# An antibody Fv against an acidic helical face of a transposase

A glutamate on one of the target's helices stood out in the starting model, where the antibody's heavy chain converged on it with charged, aromatic and backbone groups. The target was a transposase from Chloroflexota, possibly a single domain of it. Nothing here rests on measured binding; the structures and outcomes were all computed.

Target sequence: MQTVADYWVEQGIEQGIEQGIEQGIEQGIAQGLQETVLDILSVRFDDVPLEIEEAVVAVDDVDRLRYLRRQAVLAVELDEFASLLMKE

Starting Fv: VH: EVQLVESGGGVVQPGGSLRLSCVASGFTFSNYSMNWVRQAPGKGLEWVAFVKYNIGIQYYAESVRGRFTISRDDSKNTVFLQMDSLRPEDTAIYYCAKDSRPPGVVRFYNFFDHWGQGTLVTVSS VL: QSALTQPASVSGSPGQSITISCTGTSSFDIDRRGVSWYRQHPGEAPKAIIFDTNKRPSGISNRFSGSKFGNTASLTISGLQAEDEADYYCAAPVSRHTALFGGGTKVTVL

Numbering runs sequentially along each chain, without an antibody numbering scheme. Binder residues are marked heavy or light.

That glutamate, target Glu35, belonged to an acidic face that included Asp39, Glu53 and Glu54, interspersed with Leu38, Leu50 and Val57. A loop from target Asp46 to Pro49 adjoined the helices. In each round, a script made replacements in the best design so far, called the template.

## The heavy-chain loops and their light-chain neighbors

Round 1 combined heavy p.Tyr59Arg and p.Asp113Asn with light p.Asp52Glu. The predicted hold on the target was neither tighter nor looser. In CDR-H2, heavy Tyr59 had only grazed the target, whereas arginine hydrogen-bonded to the backbone of target Ser42 and Asp46 and formed a salt bridge with Asp47. The other replacements made no steady contact, and the pose shifted. The contacts did not explain the absence of a gain, and the template stayed.

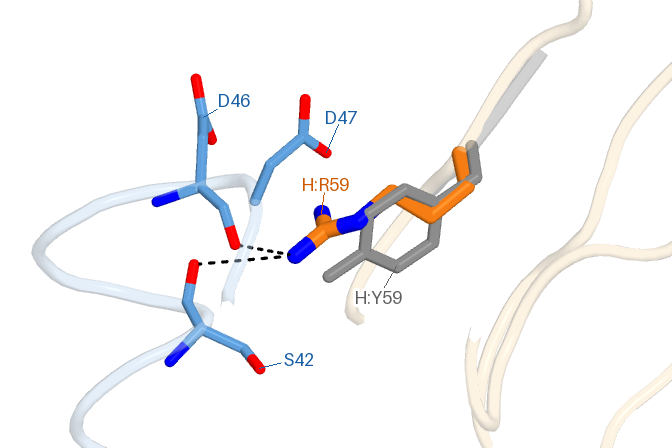
Heavy p.Tyr59Arg beside target Ser42, Asp46 and Asp47, with the old side chain gray, the new one orange and target residues blue. Here and below, any dashes link polar atoms that lie close in one sampled model; a bond that most other predictions lack is treated as absent in the text.

Round 2 introduced heavy p.Val106Leu and p.Tyr109Arg with light p.Ser95Lys. Of template and variant, the better predicted binder was the variant. In CDR-H3, heavy Leu106 kept target Glu35 and Val57 but exchanged Leu38 for Gln34. Two previously idle positions engaged: heavy Arg109 formed salt bridges with target Glu53 and Glu54, and light Lys95, in CDR-L3, lay against Asp47 and Val48.

The pose shifted, bringing light Arg33 and Pro93 onto target Leu50 and parting heavy Lys52 from Glu35. Added positive charge plausibly suited this acidic surface, although no replacement was isolated. All three entered the template.

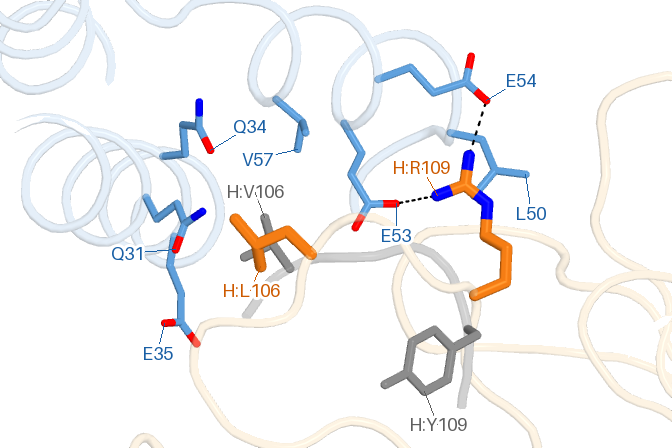
Heavy p.Val106Leu and p.Tyr109Arg with target Gln34, Glu35, Glu53, Glu54 and Val57.

With heavy p.Leu106Val, heavy p.Arg109Leu and light p.His97Asn applied in round 3, binding was expected to be reduced. Heavy Val106 touched the same residues as leucine. However, heavy Leu109 could not keep the salt bridges, and light Asn97 lost histidine's hydrogen bonds to target Asp47. These polar losses probably outweighed the contacts recovered at target Glu35 as the pose moved. The template was retained.

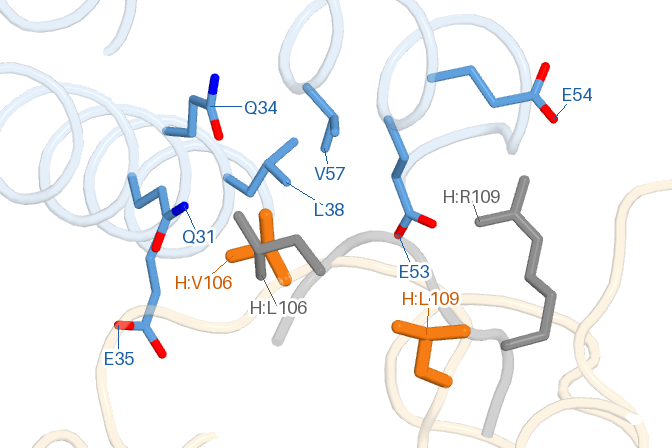
Heavy p.Leu106Val and p.Arg109Leu near target Glu35, Glu53, Glu54 and Val57.

## The light-chain loops

Round 4 made one replacement, light p.Arg96Met. The modelled hold became tighter. Arginine had formed salt bridges with target Asp39 and Glu53 and hydrogen bonds to Leu38 and Ser42. Methionine gave these up but kept the packing against target Leu38, Val48 and Glu53, along with the backbone hydrogen bond to Val48. Light Lys95 also reached target Pro49. A slender nonpolar chain may have suited this partly hydrophobic spot better than a charge, which is costly to strip of water. Light Met96 was carried forward.

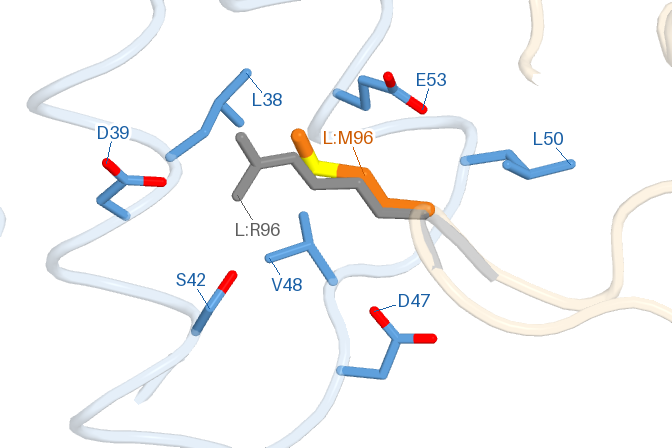
Light p.Arg96Met among target Leu38, Asp39, Ser42, Val48 and Glu53.

Round 5 set the template against heavy p.Val105Ile with light p.Arg33Phe and p.Ala99Leu. The calculation favored the variant. In CDR-L1, light Arg33 had rested on target Leu50, and phenylalanine extended that packing to Glu51 and Glu54. Heavy Ile105 only brushed target Gln31, and light Leu99 made no steady contact. Heavy Lys52 regained target Glu35, while heavy Leu106 left Gln34. A ring covering leucine was an attractive explanation, though untested alone. All three replacements joined the template.

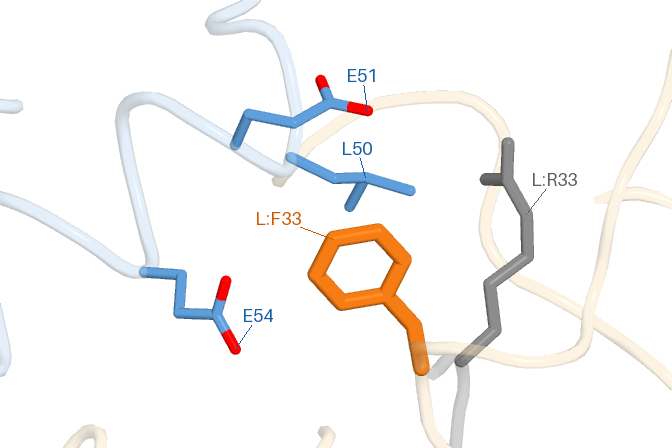
Light p.Arg33Phe against target Leu50, Glu51 and Glu54.

With light p.Arg32Leu applied in round 6, predicted binding was greatly reduced. Arginine had formed a salt bridge with target Glu54, which leucine could not supply, and the variant could not be placed reliably. Charge pairing apparently mattered here, right beside a position that accepted a nonpolar ring. Light Arg32 stayed.

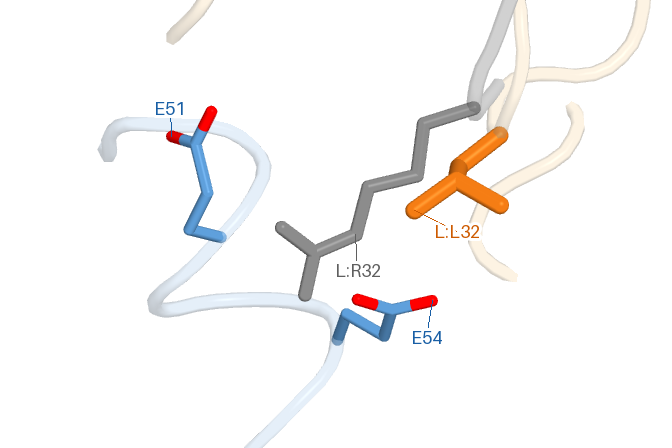
Light p.Arg32Leu near target Glu51 and Glu54, with the variant overlaid on the template's pose.

Round 7 tested light p.Met96Trp. The predicted hold was far looser, and no dependable binding geometry emerged. Methionine had fitted against target Leu38, Val48 and Glu53, where a rigid indole was probably too bulky. Hydrophobicity alone did not seem sufficient, and methionine remained.

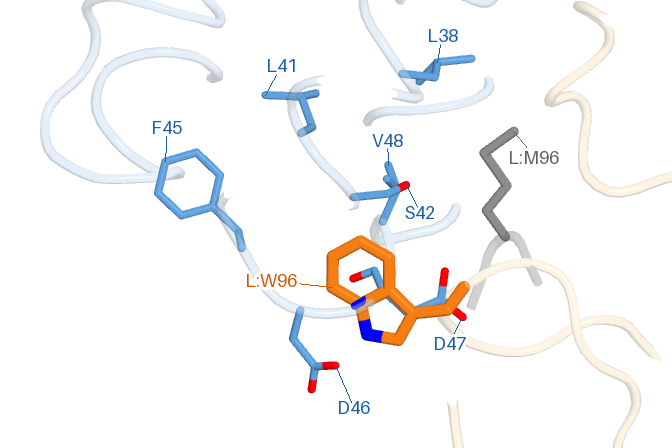
Light p.Met96Trp near target Leu38, Ser42 and Val48, superposed on the template's pose.

## The target's loop and flanking carboxylates

Round 8 brought together heavy p.Tyr53His, p.Tyr59His and p.Arg109Val. The template was by far the better predicted binder. Its heavy Tyr53 hydrogen-bonded to target Glu35, its heavy Tyr59 now packed against Asp46 and Asp47, and its heavy Arg109 paired with Glu53. Shorter rings and a lost charge could each have hurt, but the variant's pose was too uncertain to tell. None was kept.

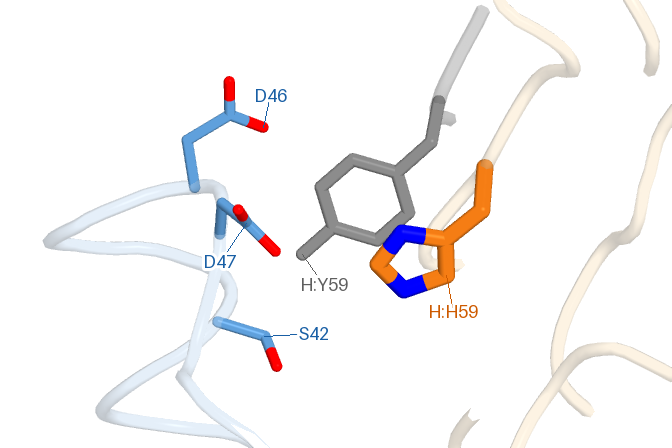
Heavy p.Tyr59His beside target Ser42, Asp46 and Asp47.

With heavy p.Leu106Ser, light p.Phe33Arg and light p.Lys95Ser in round 9, binding was expected to fall sharply. The original side chains had covered target Val57, Leu50 and the Asp47 to Pro49 stretch, respectively. No trustworthy pose remained, perhaps because serine offered little packing surface and arginine made a poorer cover for leucine. The template was unchanged.

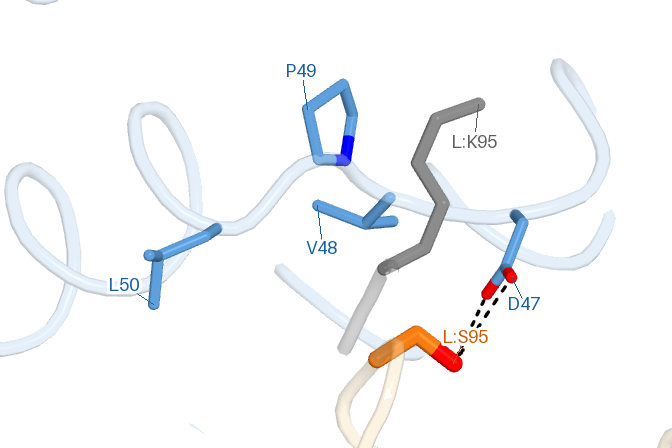
Light p.Lys95Ser beside target Asp47, Val48, Pro49 and Leu50.

Round 10 restored starting residues through heavy p.Arg109Tyr, light p.Lys95Ser and light p.Met96Arg. The computed hold was much looser, without a reliable pose. The replacements removed the charge facing target Glu53, shortened the side chain along the target's loop and returned a charge to the spot by Leu38. The result agreed with rounds 2 and 4, and the variant was discarded.

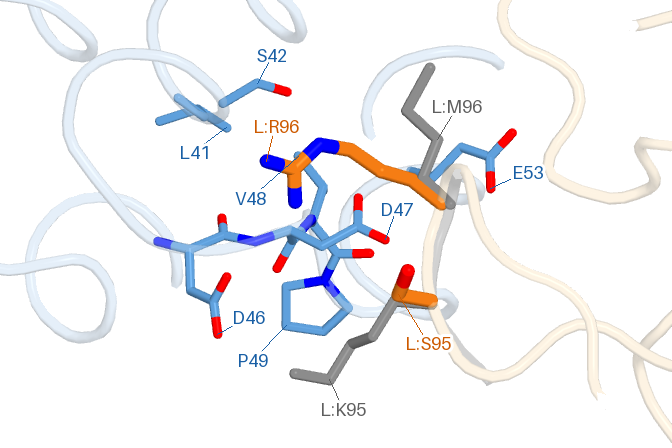
Light p.Met96Arg and p.Lys95Ser near target Asp47, Val48, Pro49 and Glu53, overlaid on the template's pose.

## Around target Glu35 and across the interface

Round 11 compared the template with heavy p.Ile55Phe, p.Gly104Arg and p.Arg109Lys. The prediction strongly preferred the template, which was kept. Heavy Ile55 had packed against target Asp39, and the backbone of heavy Gly104 had hydrogen-bonded to Glu35. Lysine preserved the charge at heavy position 109, yet the variant found no credible placement. Crowding where glycine approached the helix was one possible cause.

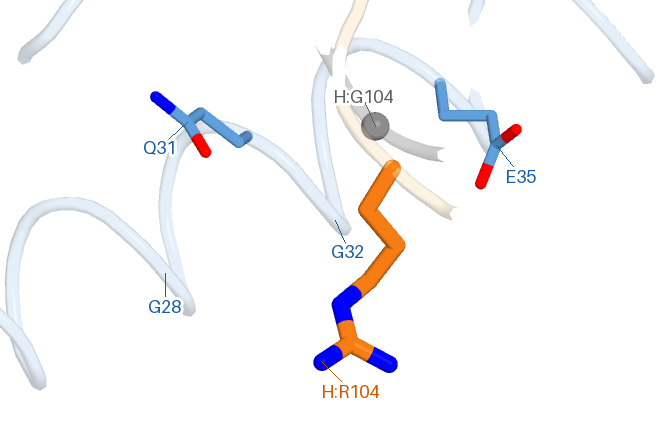
Heavy p.Gly104Arg near target Gly28, Gln31, Gly32 and Glu35.

With heavy p.Lys52Arg alone in round 12, modelled binding was greatly reduced. Arginine kept lysine's salt bridges with target Glu35 and Asp39, and the only contact lost was between light Lys95 and target Pro49. The contacts did not account for so large a decline. Lysine stayed.

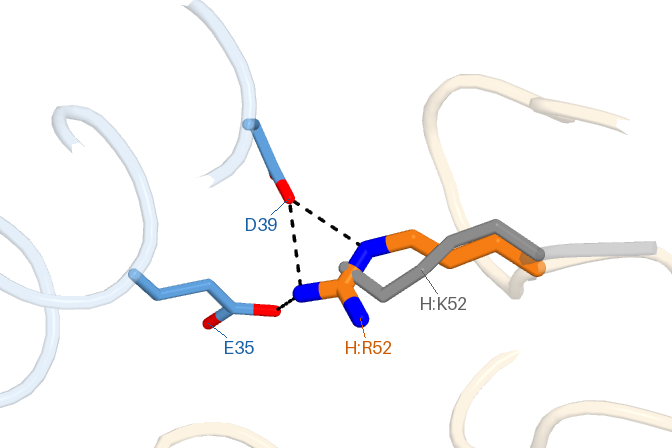
Heavy p.Lys52Arg with target Glu35 and Asp39.

Round 13 joined heavy p.Tyr59His and p.Gly104Tyr to light p.Met96Tyr. The expected hold was far looser, and the pose was unresolved. Rings replaced both the glycine at target Glu35 and the methionine by Val48, while the ring against Asp46 and Asp47 shrank. Excess bulk would fit rounds 7 and 11, but blame could not be assigned. The template stood.

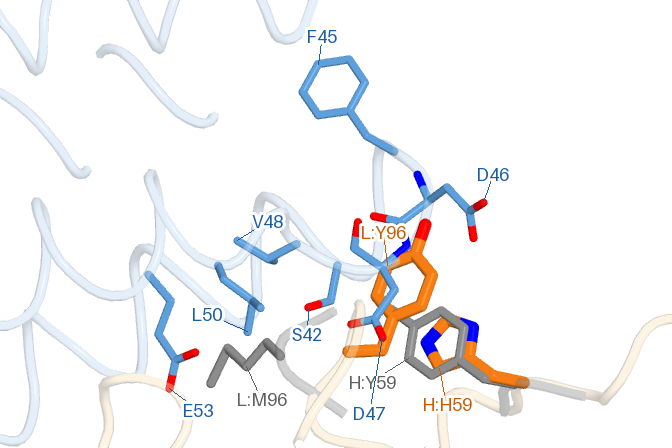
Light p.Met96Tyr and heavy p.Tyr59His near target Asp46, Asp47 and Val48, laid onto the template's pose.

Round 14 tried heavy p.Tyr53Lys, p.Tyr59Arg and p.Pro103Asn. The template was much the stronger predicted binder and remained in place. The tyrosines had packed on target Glu35 and on Asp46 and Asp47, while proline had merely skimmed Glu35. The variant had no convincing pose despite its added positive charge. Heavy Arg59 had been tolerated in round 1, on an earlier template, so suspicion leaned toward the other replacements.

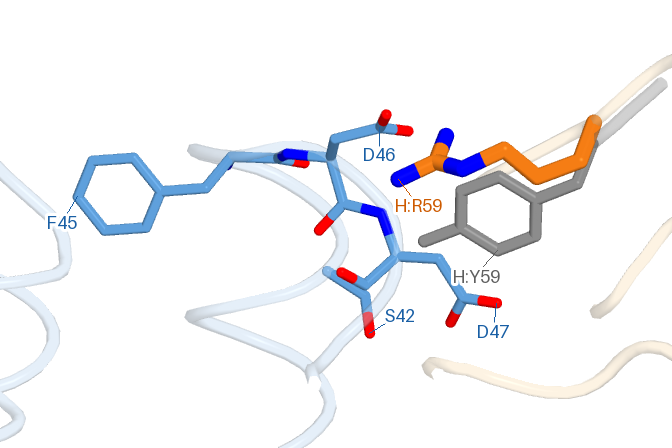
Heavy p.Tyr59Arg near target Ser42, Asp46 and Asp47, superposed on the template's pose.

With light p.Phe33Arg, p.Val94Leu and p.Lys95Ser in round 15, predicted binding dropped steeply and the placement became uncertain. Light Val94 had scarcely touched target Leu50. The other replacements repeated those of round 9, this time with heavy Leu106 intact, suggesting that coverage of target Asp47 to Leu50 mattered. The variant was set aside.

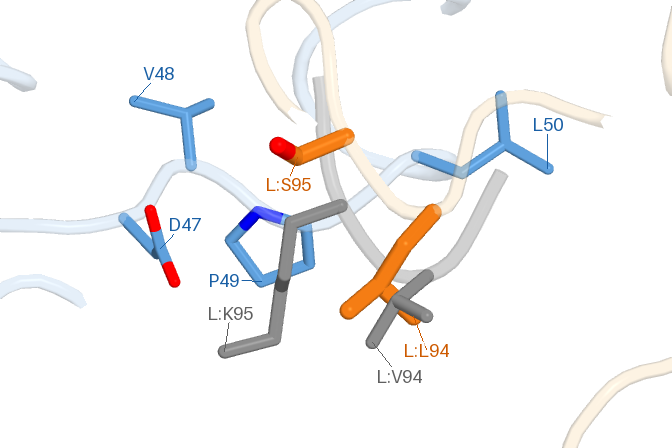
Light p.Lys95Ser and p.Val94Leu beside target Asp47, Val48, Pro49 and Leu50.

Round 16 examined heavy p.Pro103Ser. The computed hold was far looser. Both residues only grazed target Glu35, but the pose shifted: heavy Ile57 gained target Val43 and light Lys95 lost Pro49. These small changes explained little. Proline may have held CDR-H3 in shape, which would also fit round 14, and it was retained.

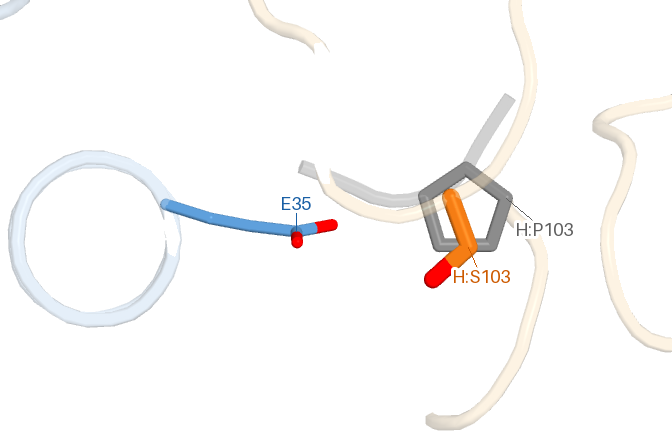
Heavy p.Pro103Ser next to target Glu35.

## What the target favored

The best design was the template from round 5, with a confidently modelled interface and far better predicted binding than the start. It carried heavy p.Val105Ile, p.Val106Leu and p.Tyr109Arg, and light p.Arg33Phe, p.Ser95Lys, p.Arg96Met and p.Ala99Leu.

Final Fv: VH: EVQLVESGGGVVQPGGSLRLSCVASGFTFSNYSMNWVRQAPGKGLEWVAFVKYNIGIQYYAESVRGRFTISRDDSKNTVFLQMDSLRPEDTAIYYCAKDSRPPGILRFRNFFDHWGQGTLVTVSS VL: QSALTQPASVSGSPGQSITISCTGTSSFDIDRFGVSWYRQHPGEAPKAIIFDTNKRPSGISNRFSGSKFGNTASLTISGLQAEDEADYYCAAPVKMHTLLFGGGTKVTVL

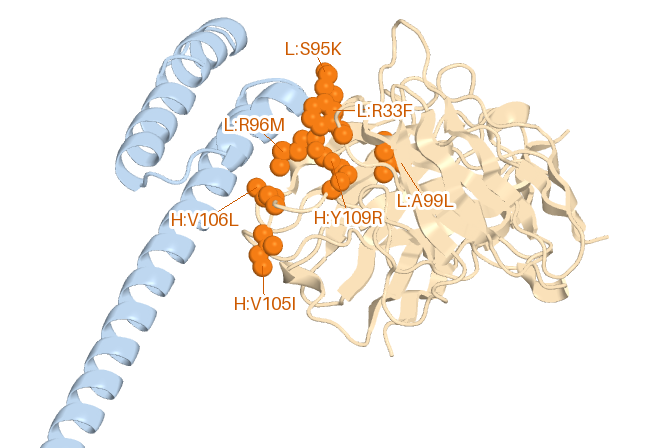
The final complex, with the target pale blue, the binder pale orange and side chains that differ from the start as orange spheres.

The predictions favored positive charges at particular carboxylates: heavy Lys52 at target Glu35 and Asp39, heavy Arg101 and Arg109 at Glu53, and light Arg32 at Glu54. Between these, they favored fitted nonpolar groups: light Met96 at target Leu38 and Val48, light Phe33 at Leu50, and heavy Leu106 at Val57. Heavy Tyr53 and the backbone of heavy Gly104 supplied hydrogen bonds to target Glu35. The target's loop was held by packing from heavy Tyr59 and light Lys95, and by hydrogen bonds from light His97 and Thr98 to Asp47.

Single replacements gave the clearest warnings. The predictions disfavored arginine or tryptophan at light 96, leucine at light 32, arginine at heavy 52 and serine at heavy 103. Combined replacements argued more tentatively against enlarging heavy Gly104 or shortening light Lys95. Even on this acidic target, side-chain fit and loop shape appeared to matter alongside charge.